Designing a minibinder for ribosomal protein uL13

The target is the large ribosomal subunit protein uL13 from Methanococcus maripaludis.

Target sequence: MVVVNAENAVVGRLASYVAKLALSGEEITVVNAEKAIMTGNKEYIFQKYVQLRTRKSISNPKKMGPKYPRRPDDIVRRVIRGMLPYKKPRGVEAFKKIKIEVGVPEGVSIDINLGSAPNTIKYVTVGELSQFLGAKF

Starting binder, 74 residues: QSRKEKESIAGKMSFPAQMPDEDGDEELDEMERLARQIEDEEIRRELLRQVDLIREGDPEAYVRILDILEEFLQ

Here is the predicted structure of the unmutated complex.
Amino acid sequence: MVVVNAENAVVGRLASYVAKLALSGEEITVVNAEKAIMTGNKEYIFQKYVQLRTRKSISNPKKMGPKYPRRPDDIVRRVIRGMLPYKKPRGVEAFKKIKIEVGVPEGVSIDINLGSAPNTIKYVTVGELSQFLGAKF
Amino acid sequence: QSRKEKESIAGKMSFPAQMPDEDGDEELDEMERLARQIEDEEIRRELLRQVDLIREGDPEAYVRILDILEEFLQ
């Protein structure tokens, strides 16, 4: 089992790294999911998420549109899923090997830090986005 | 091409890599449309190539797009 710290890691880069490890057969636990970052303009990211969460299915009005997650662990999990061939057995098996946690569980030691301190780029944390969407964690 | 315009394009192109939508060709069409707005022919061509790779099922192309955009903004 490999413990990956998401603090200050760009979510897309984190997700690609974790997906590759899972496809190679590793079991992965991602910690500090709420401290992962999304680069870009905060207002654009927030409004895009609002748009995605409120979008209705036009082709089937009785069916709700996509349900985008609000919790930080679920947000990160969905990004990782997008990096896997989850419609194929290999992707399904790899996805099962991935656990995502808010904060660091007791007794868990971090093996890998993917983040670097952001100092010149615009970003928002997954936790900030999650709180904006109304999640409590 | 102005820096403000480059930053706007790069920010919008980066979003799908941070929330890949496995159900939505619309997001990939948006990325393609944004890439076509880039005036630098070499960067535009490479970004369009990466979007094509995403359509073919190569999720590492999302990361390569992030790398290209970081270079684009320098």

Nothing here is measured; every structure and every effect on binding is a prediction.

The first trial makes the change P59K in helix 4 of the binder, and the predicted interaction with the target is greatly strengthened. Proline rests against the target's M83. Lysine keeps that contact, reaches the neighboring L84 and donates a hydrogen bond to the backbone of target G82. Its long carbon stem and polar tip plausibly suit a patch that offers both greasy side chains and backbone oxygens. This design becomes the baseline, the best so far, on which further changes are made.

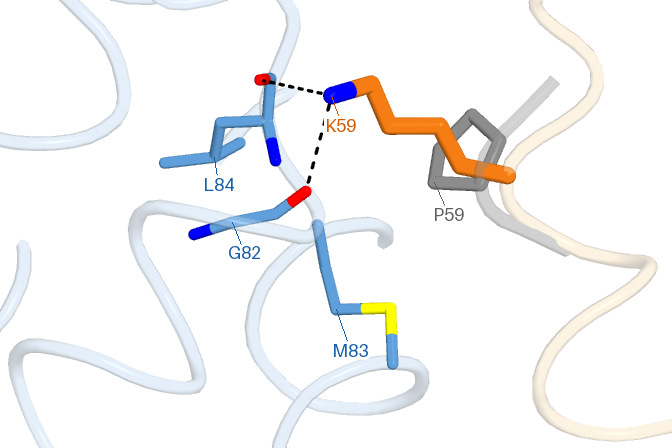
P59K beside target G82, M83 and L84, with the old side chain in gray, the new one in orange and target residues in blue. Each close-up shows one of several predicted models, with close polar atoms joined by dashes; the description keeps to bonds found in a majority of the models.

The sequence containing E70K, also in helix 4, is predicted to bind far more loosely than the baseline. Glutamate forms a salt bridge with target R13 and lies against target I121, whereas lysine finds no lasting partner. Reversing the charge probably turns attraction to the arginine into repulsion. E70 stays.

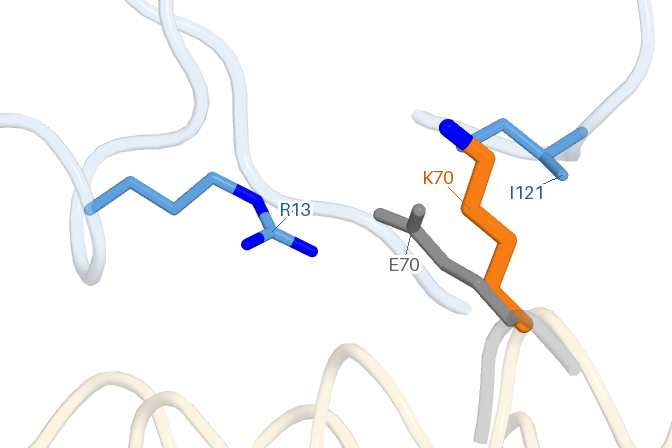
E70K with target R13 and I121.

Next, F72W in helix 4 lowers predicted binding. Neither ring makes steady contact with the target, so direct contacts do not explain the result. Elsewhere, binder D23 and E27 lose their salt bridges to target K87 and R55, while binder D21 picks up R55. The effect may be indirect, and the change is dropped.

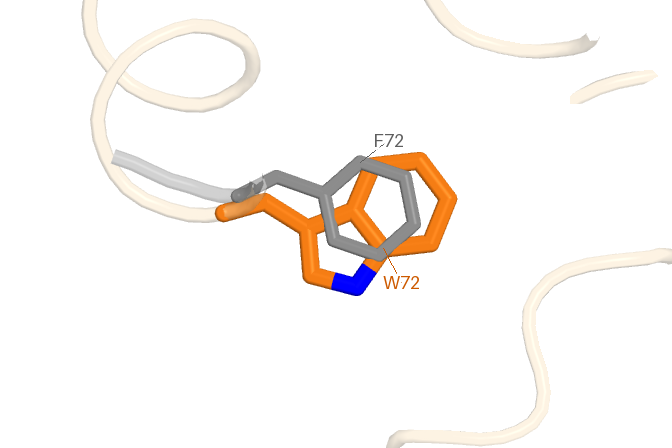
F72W, with no target residue near enough to draw.

Once M19V is made in the loop after binder helix 1, the modelled interaction is undermined. Methionine stretches across target M38, Y49, Y68, R78 and V79. The shorter, branched valine misses R78 and V79, and the backbone of binder P20 loses its hydrogen bond to R78. Reach seems to matter here, and the baseline keeps methionine.

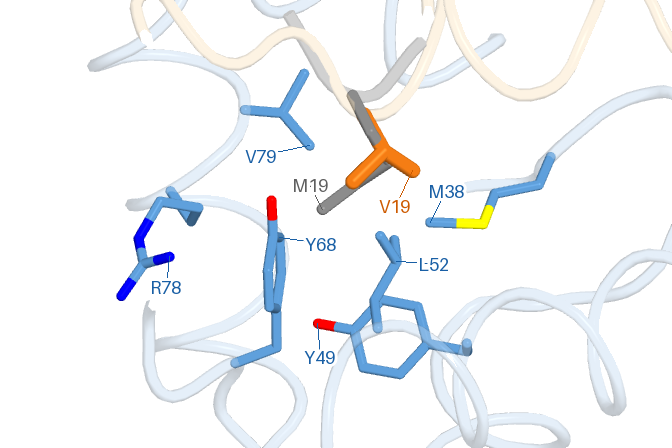
M19V among target M38, Y49, L52, Y68, R78 and V79.

With P20N in the same loop, the binder is expected to hold the target more loosely. Proline nestles against target G82 and M83 while its backbone bonds to target R78. Asparagine only grazes G82. The rigid, nonpolar ring probably both covers this surface and shapes the loop, so P20 is retained.

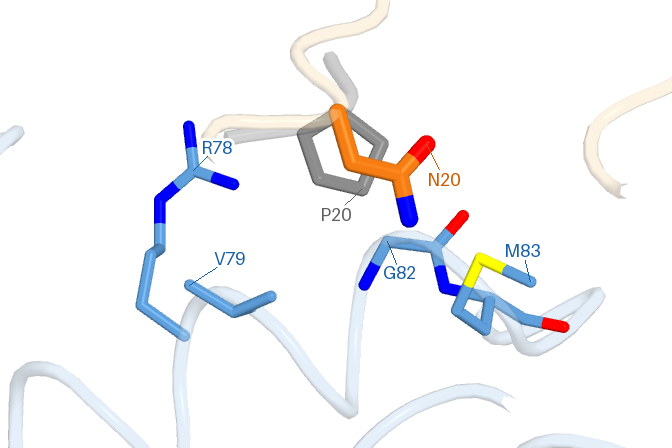
P20N with target R78, V79, G82 and M83.

Back in helix 4, L66V sharply lowers predicted binding. Leucine sits against target G12 and R13, while valine makes only glancing contact with target V10, R13 and T39. Glycine has no side chain and leaves room for a partner to fill, and valine is probably too short to do so. The change is discarded.

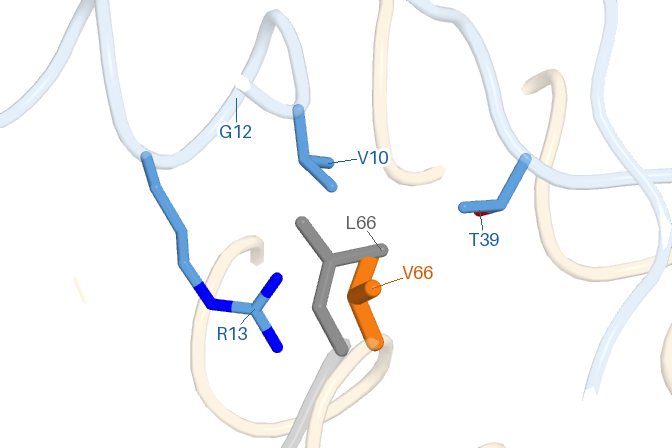
L66V near target V10, G12, R13 and T39.

Once V63I is made, one turn earlier in that helix, the computed interaction is weakened. Valine just brushes target G12, R13 and S16, and isoleucine presses more firmly on G12 and S16. But binder Q18 loses its contact with G12, and binder F15 trades target M38 and Y49 for Y44. The extra bulk may nudge the binder out of a better fit. V63 remains.

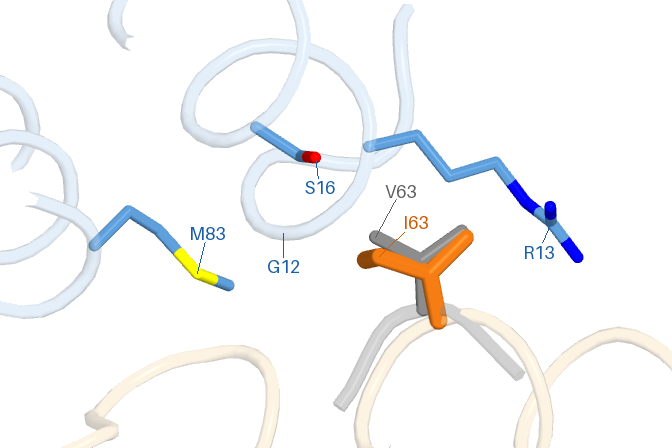
V63I with target G12, R13, S16 and M83.

The sequence containing P16L, in helix 1, is predicted to bind much more tightly. Proline has no steady target contact, while leucine lies along target K48. Nearby, binder S14 gains hydrogen bonds to target T39, and binder F15 bonds to T39 backbone to backbone. Proline restricts the backbone and lacks the amide hydrogen that helices rely on, so removing it may let this segment settle against the target. P16L joins P59K in the baseline.

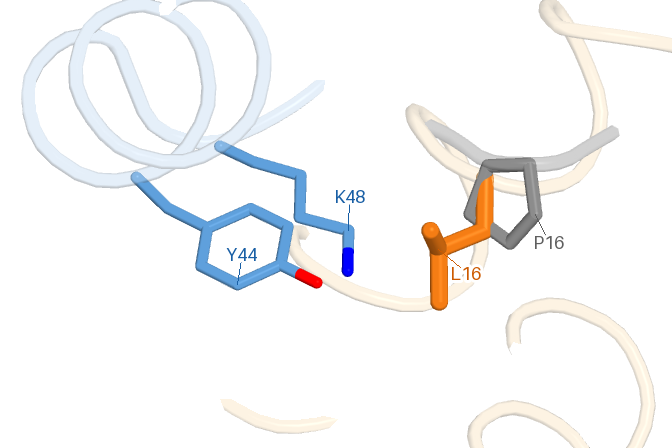
P16L beside target Y44 and K48.

Next door in helix 1, F15Y keeps predicted binding about steady. Either ring contacts target M38, Y44, I45 and K48, and the backbone bond to target T39 survives. Tyrosine loses touch with target Y49, and its hydroxyl finds no hydrogen bond on the target. The shared aromatic ring appears to do the work, and the baseline keeps F15.

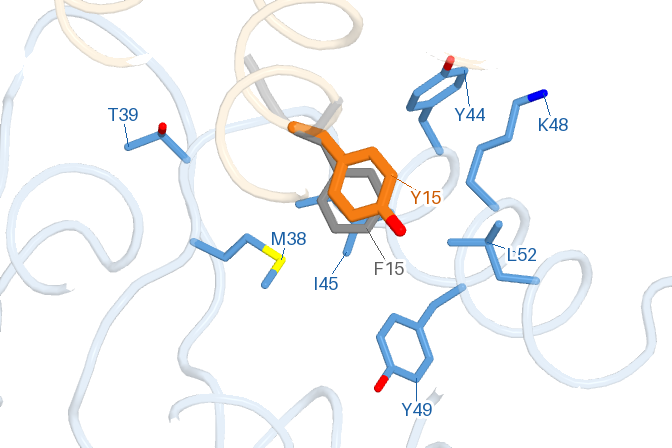
F15Y among target M38, T39, Y44, I45, K48, Y49 and L52.

Once L16I is made, the modelled interaction is preserved much as in the baseline. Isoleucine gives up leucine's contact with target K48 and only skims target Y44. The bonds from binder S14 and F15 to the backbone of target T39 also go. This suggests that the earlier gain owes more to removing proline than to those particular contacts. Leucine stays.

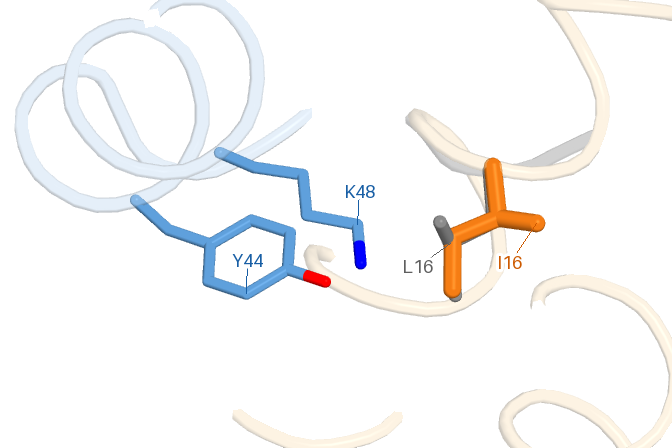
L16I with target Y44 and K48.

A binder carrying L73V, at the end of helix 4, is expected to bind about as tightly as before. Leucine touches target T120 and I121, and the smaller valine scarcely reaches T120. This contact apparently contributes little. With nothing gained, the change is not kept.

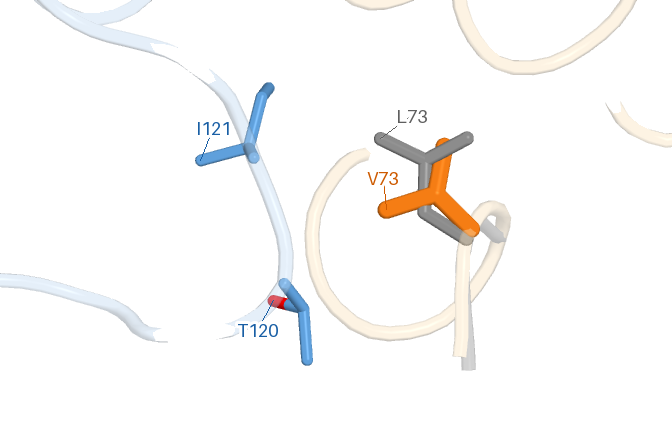
L73V beside target T120 and I121.

In the loop after helix 1, M19R lowers predicted binding. In the current baseline, methionine lies against target Y49 and Y68. Arginine replaces that packing with a hydrogen bond to Y68, and binder P20 again loses its backbone bond to target R78. Taken with the valine result, this suggests a need for a side chain that is both long and nonpolar. M19 is retained.

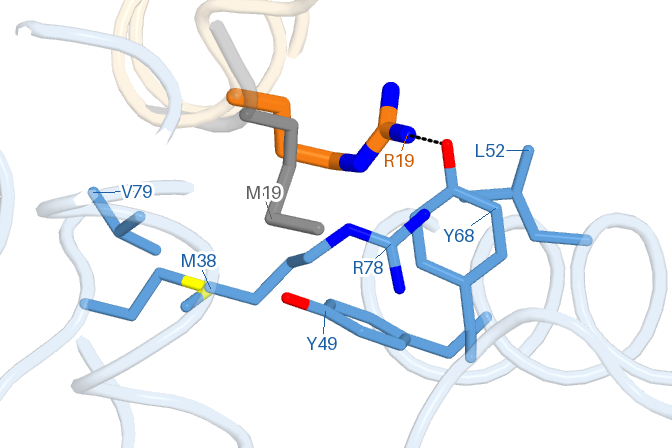
M19R among target M38, Y49, L52, Y68, R78 and V79.

With R3H made near the start of helix 1, the computed interaction is essentially preserved. Arginine only grazes target T120, and histidine has no steady contact, so there is probably little to lose at this position. The baseline is unchanged.

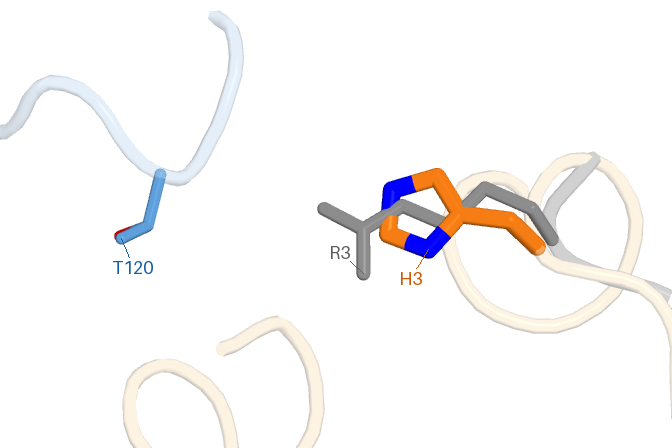
R3H with target T120.

The sequence containing L16R is predicted to bind more loosely. Like leucine, arginine lies along target K48, but it brings a positive charge close to that lysine. Binder E27 also loses its salt bridge to K48 and its contact with target L52. Repulsion is the likely cost, since the uncharged isoleucine is tolerated. The change is dropped.

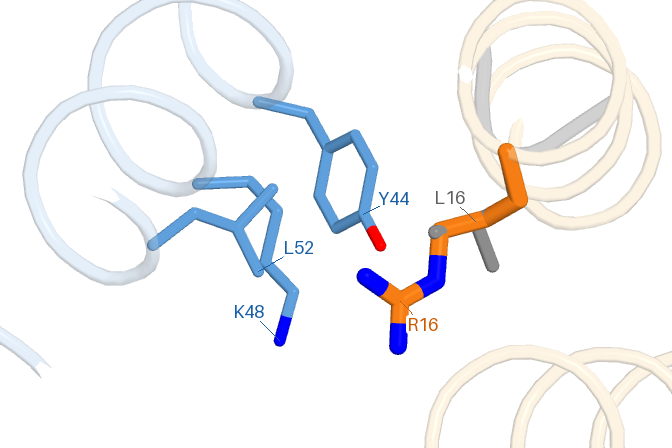
L16R near target Y44, K48 and L52.

At the tip of helix 4, L73M leaves predicted binding about level. Methionine keeps leucine's contact with target T120 but loses I121. As with valine, trimming this contact seems to cost little, and L73 stays in the baseline.

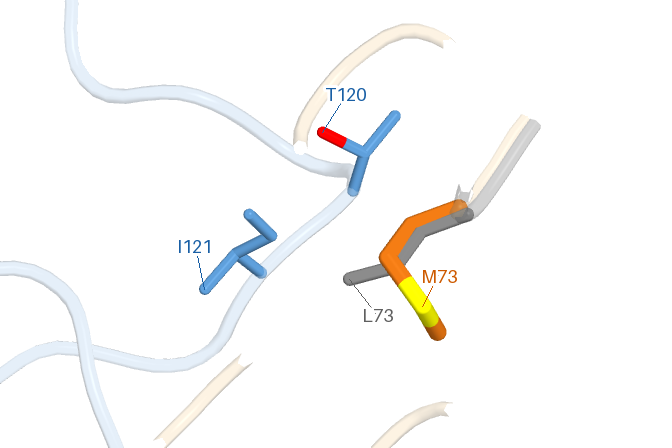
L73M beside target T120 and I121.

Once L16Y is made, the modelled interaction remains close to that of the baseline. Tyrosine still lies against target K48 and adds hydrogen bonds to it and to target Y44, while binder S14 and F15 lose their bonds to target T39. Gains and losses may cancel, or the position may simply accept various uncharged replacements for proline. Leucine is kept.

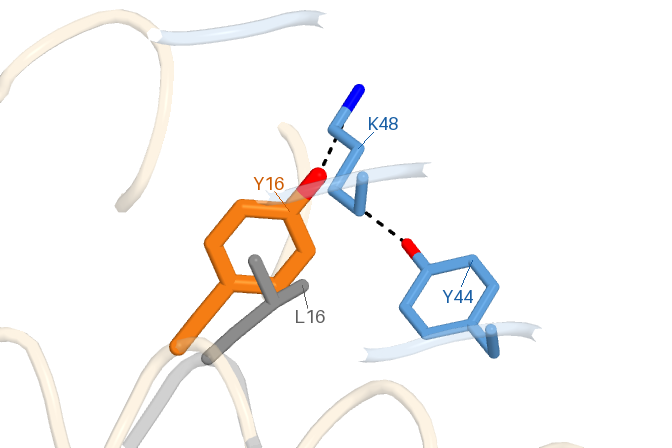
L16Y with target Y44 and K48.

With E30R in helix 2, the binder is predicted to hold on with roughly unchanged tightness. Glutamate only brushes target Y44. Arginine brings a like charge near target K48, and binder E27 loses its salt bridge to that lysine. The contacts do not explain why this is tolerated here but not at position 16. The change is not carried forward.

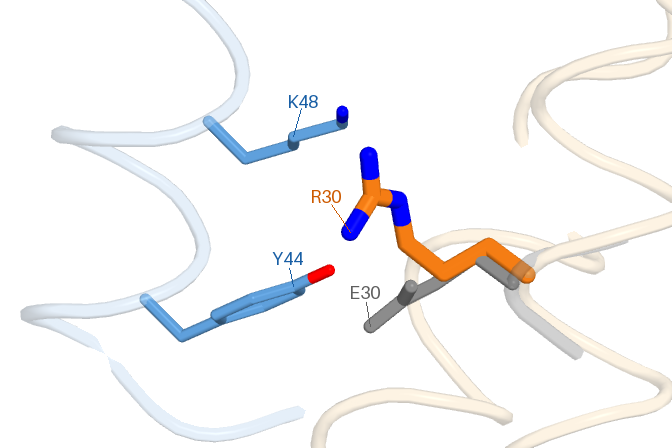
E30R near target Y44 and K48.

In helix 4, K59R keeps computed binding about steady. Arginine retains lysine's contacts with target M83 and L84 and its hydrogen bond to the L84 backbone. It loses the bond to target G82 but reaches target P85. Either long side chain with a hydrogen-donating tip seems to serve, and the baseline keeps lysine.

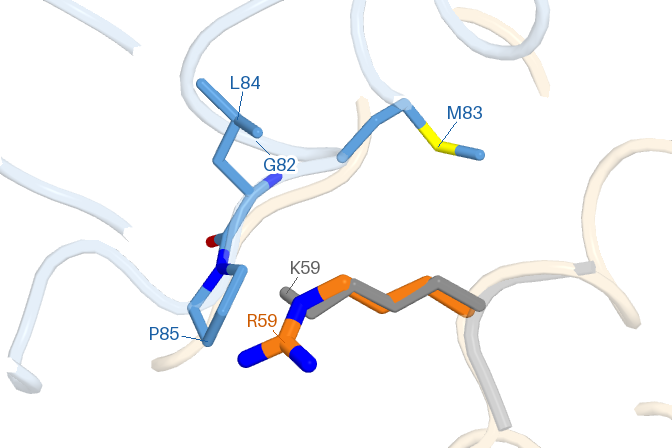
K59R with target G82, M83, L84 and P85.

Once L66M is made, the predicted interaction is severely undermined. Methionine still touches target G12 but leaves R13 for target S16 and M83, and binder S14 and K59 lose hydrogen bonds to the target backbone at T39 and L84. Since both a shorter and a longer nonpolar side chain fare much worse, leucine's particular shape is probably what fits. The change is discarded.

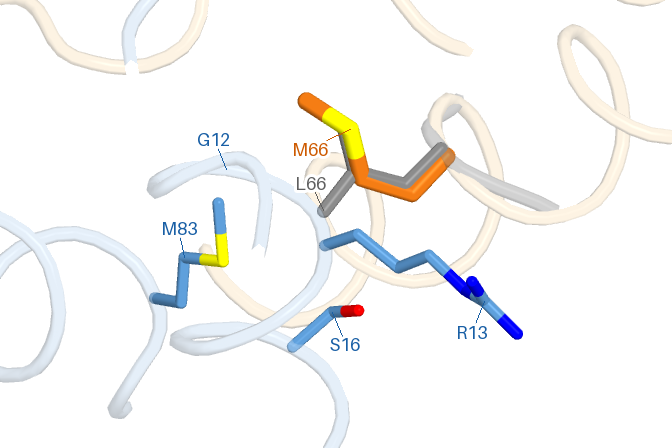
L66M with target G12, R13, S16 and M83, the old binder laid onto the new pose.

The best design overall is P59K+P16L. It is predicted to bind far better than the starting binder, and its interface is modelled with confidence.

Final sequence: QSRKEKESIAGKMSFLAQMPDEDGDEELDEMERLARQIEDEEIRRELLRQVDLIREGDKEAYVRILDILEEFLQ

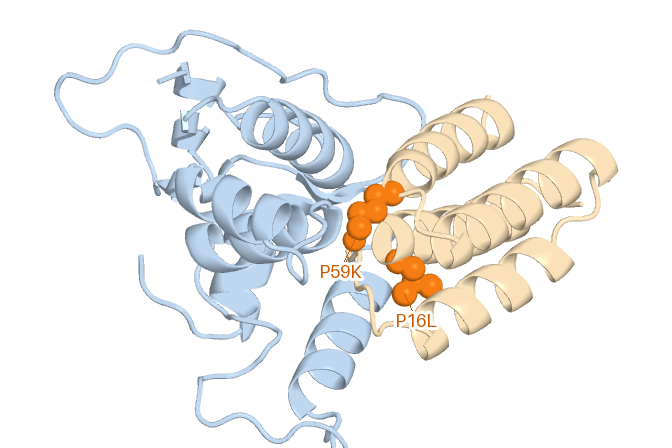
The whole final complex, with the target in pale blue, the binder in pale orange and the side chains changed by P59K+P16L as orange spheres.

The predictions favor a binder whose helix 4 fits closely around target G12 and R13. That means leucine at binder position 66, a negative charge at 70 to pair with R13, and valine rather than the bulkier isoleucine at 63. At binder position 59, they favor lysine or arginine, which can lie across target M83 and L84 and bond to the backbone there.

On the binder's helix 1 and the following loop, they favor an aromatic ring at 15 and an uncharged residue such as leucine, isoleucine or tyrosine at 16. Methionine suits 19, against target Y49 and Y68, and proline suits 20, against target G82 and M83. Acidic binder residues D21, D23, E26 and E27 meet the target's lysines and arginines in the model, though none is tested directly. Binder positions 3, 30 and 73 tolerate the changes tried.

The predictions argue against proline or arginine at binder position 16, valine or arginine at 19, asparagine at 20 and tryptophan at 72. They weigh especially heavily against reversing the charge at 70 or reshaping the leucine at 66, even with another nonpolar residue.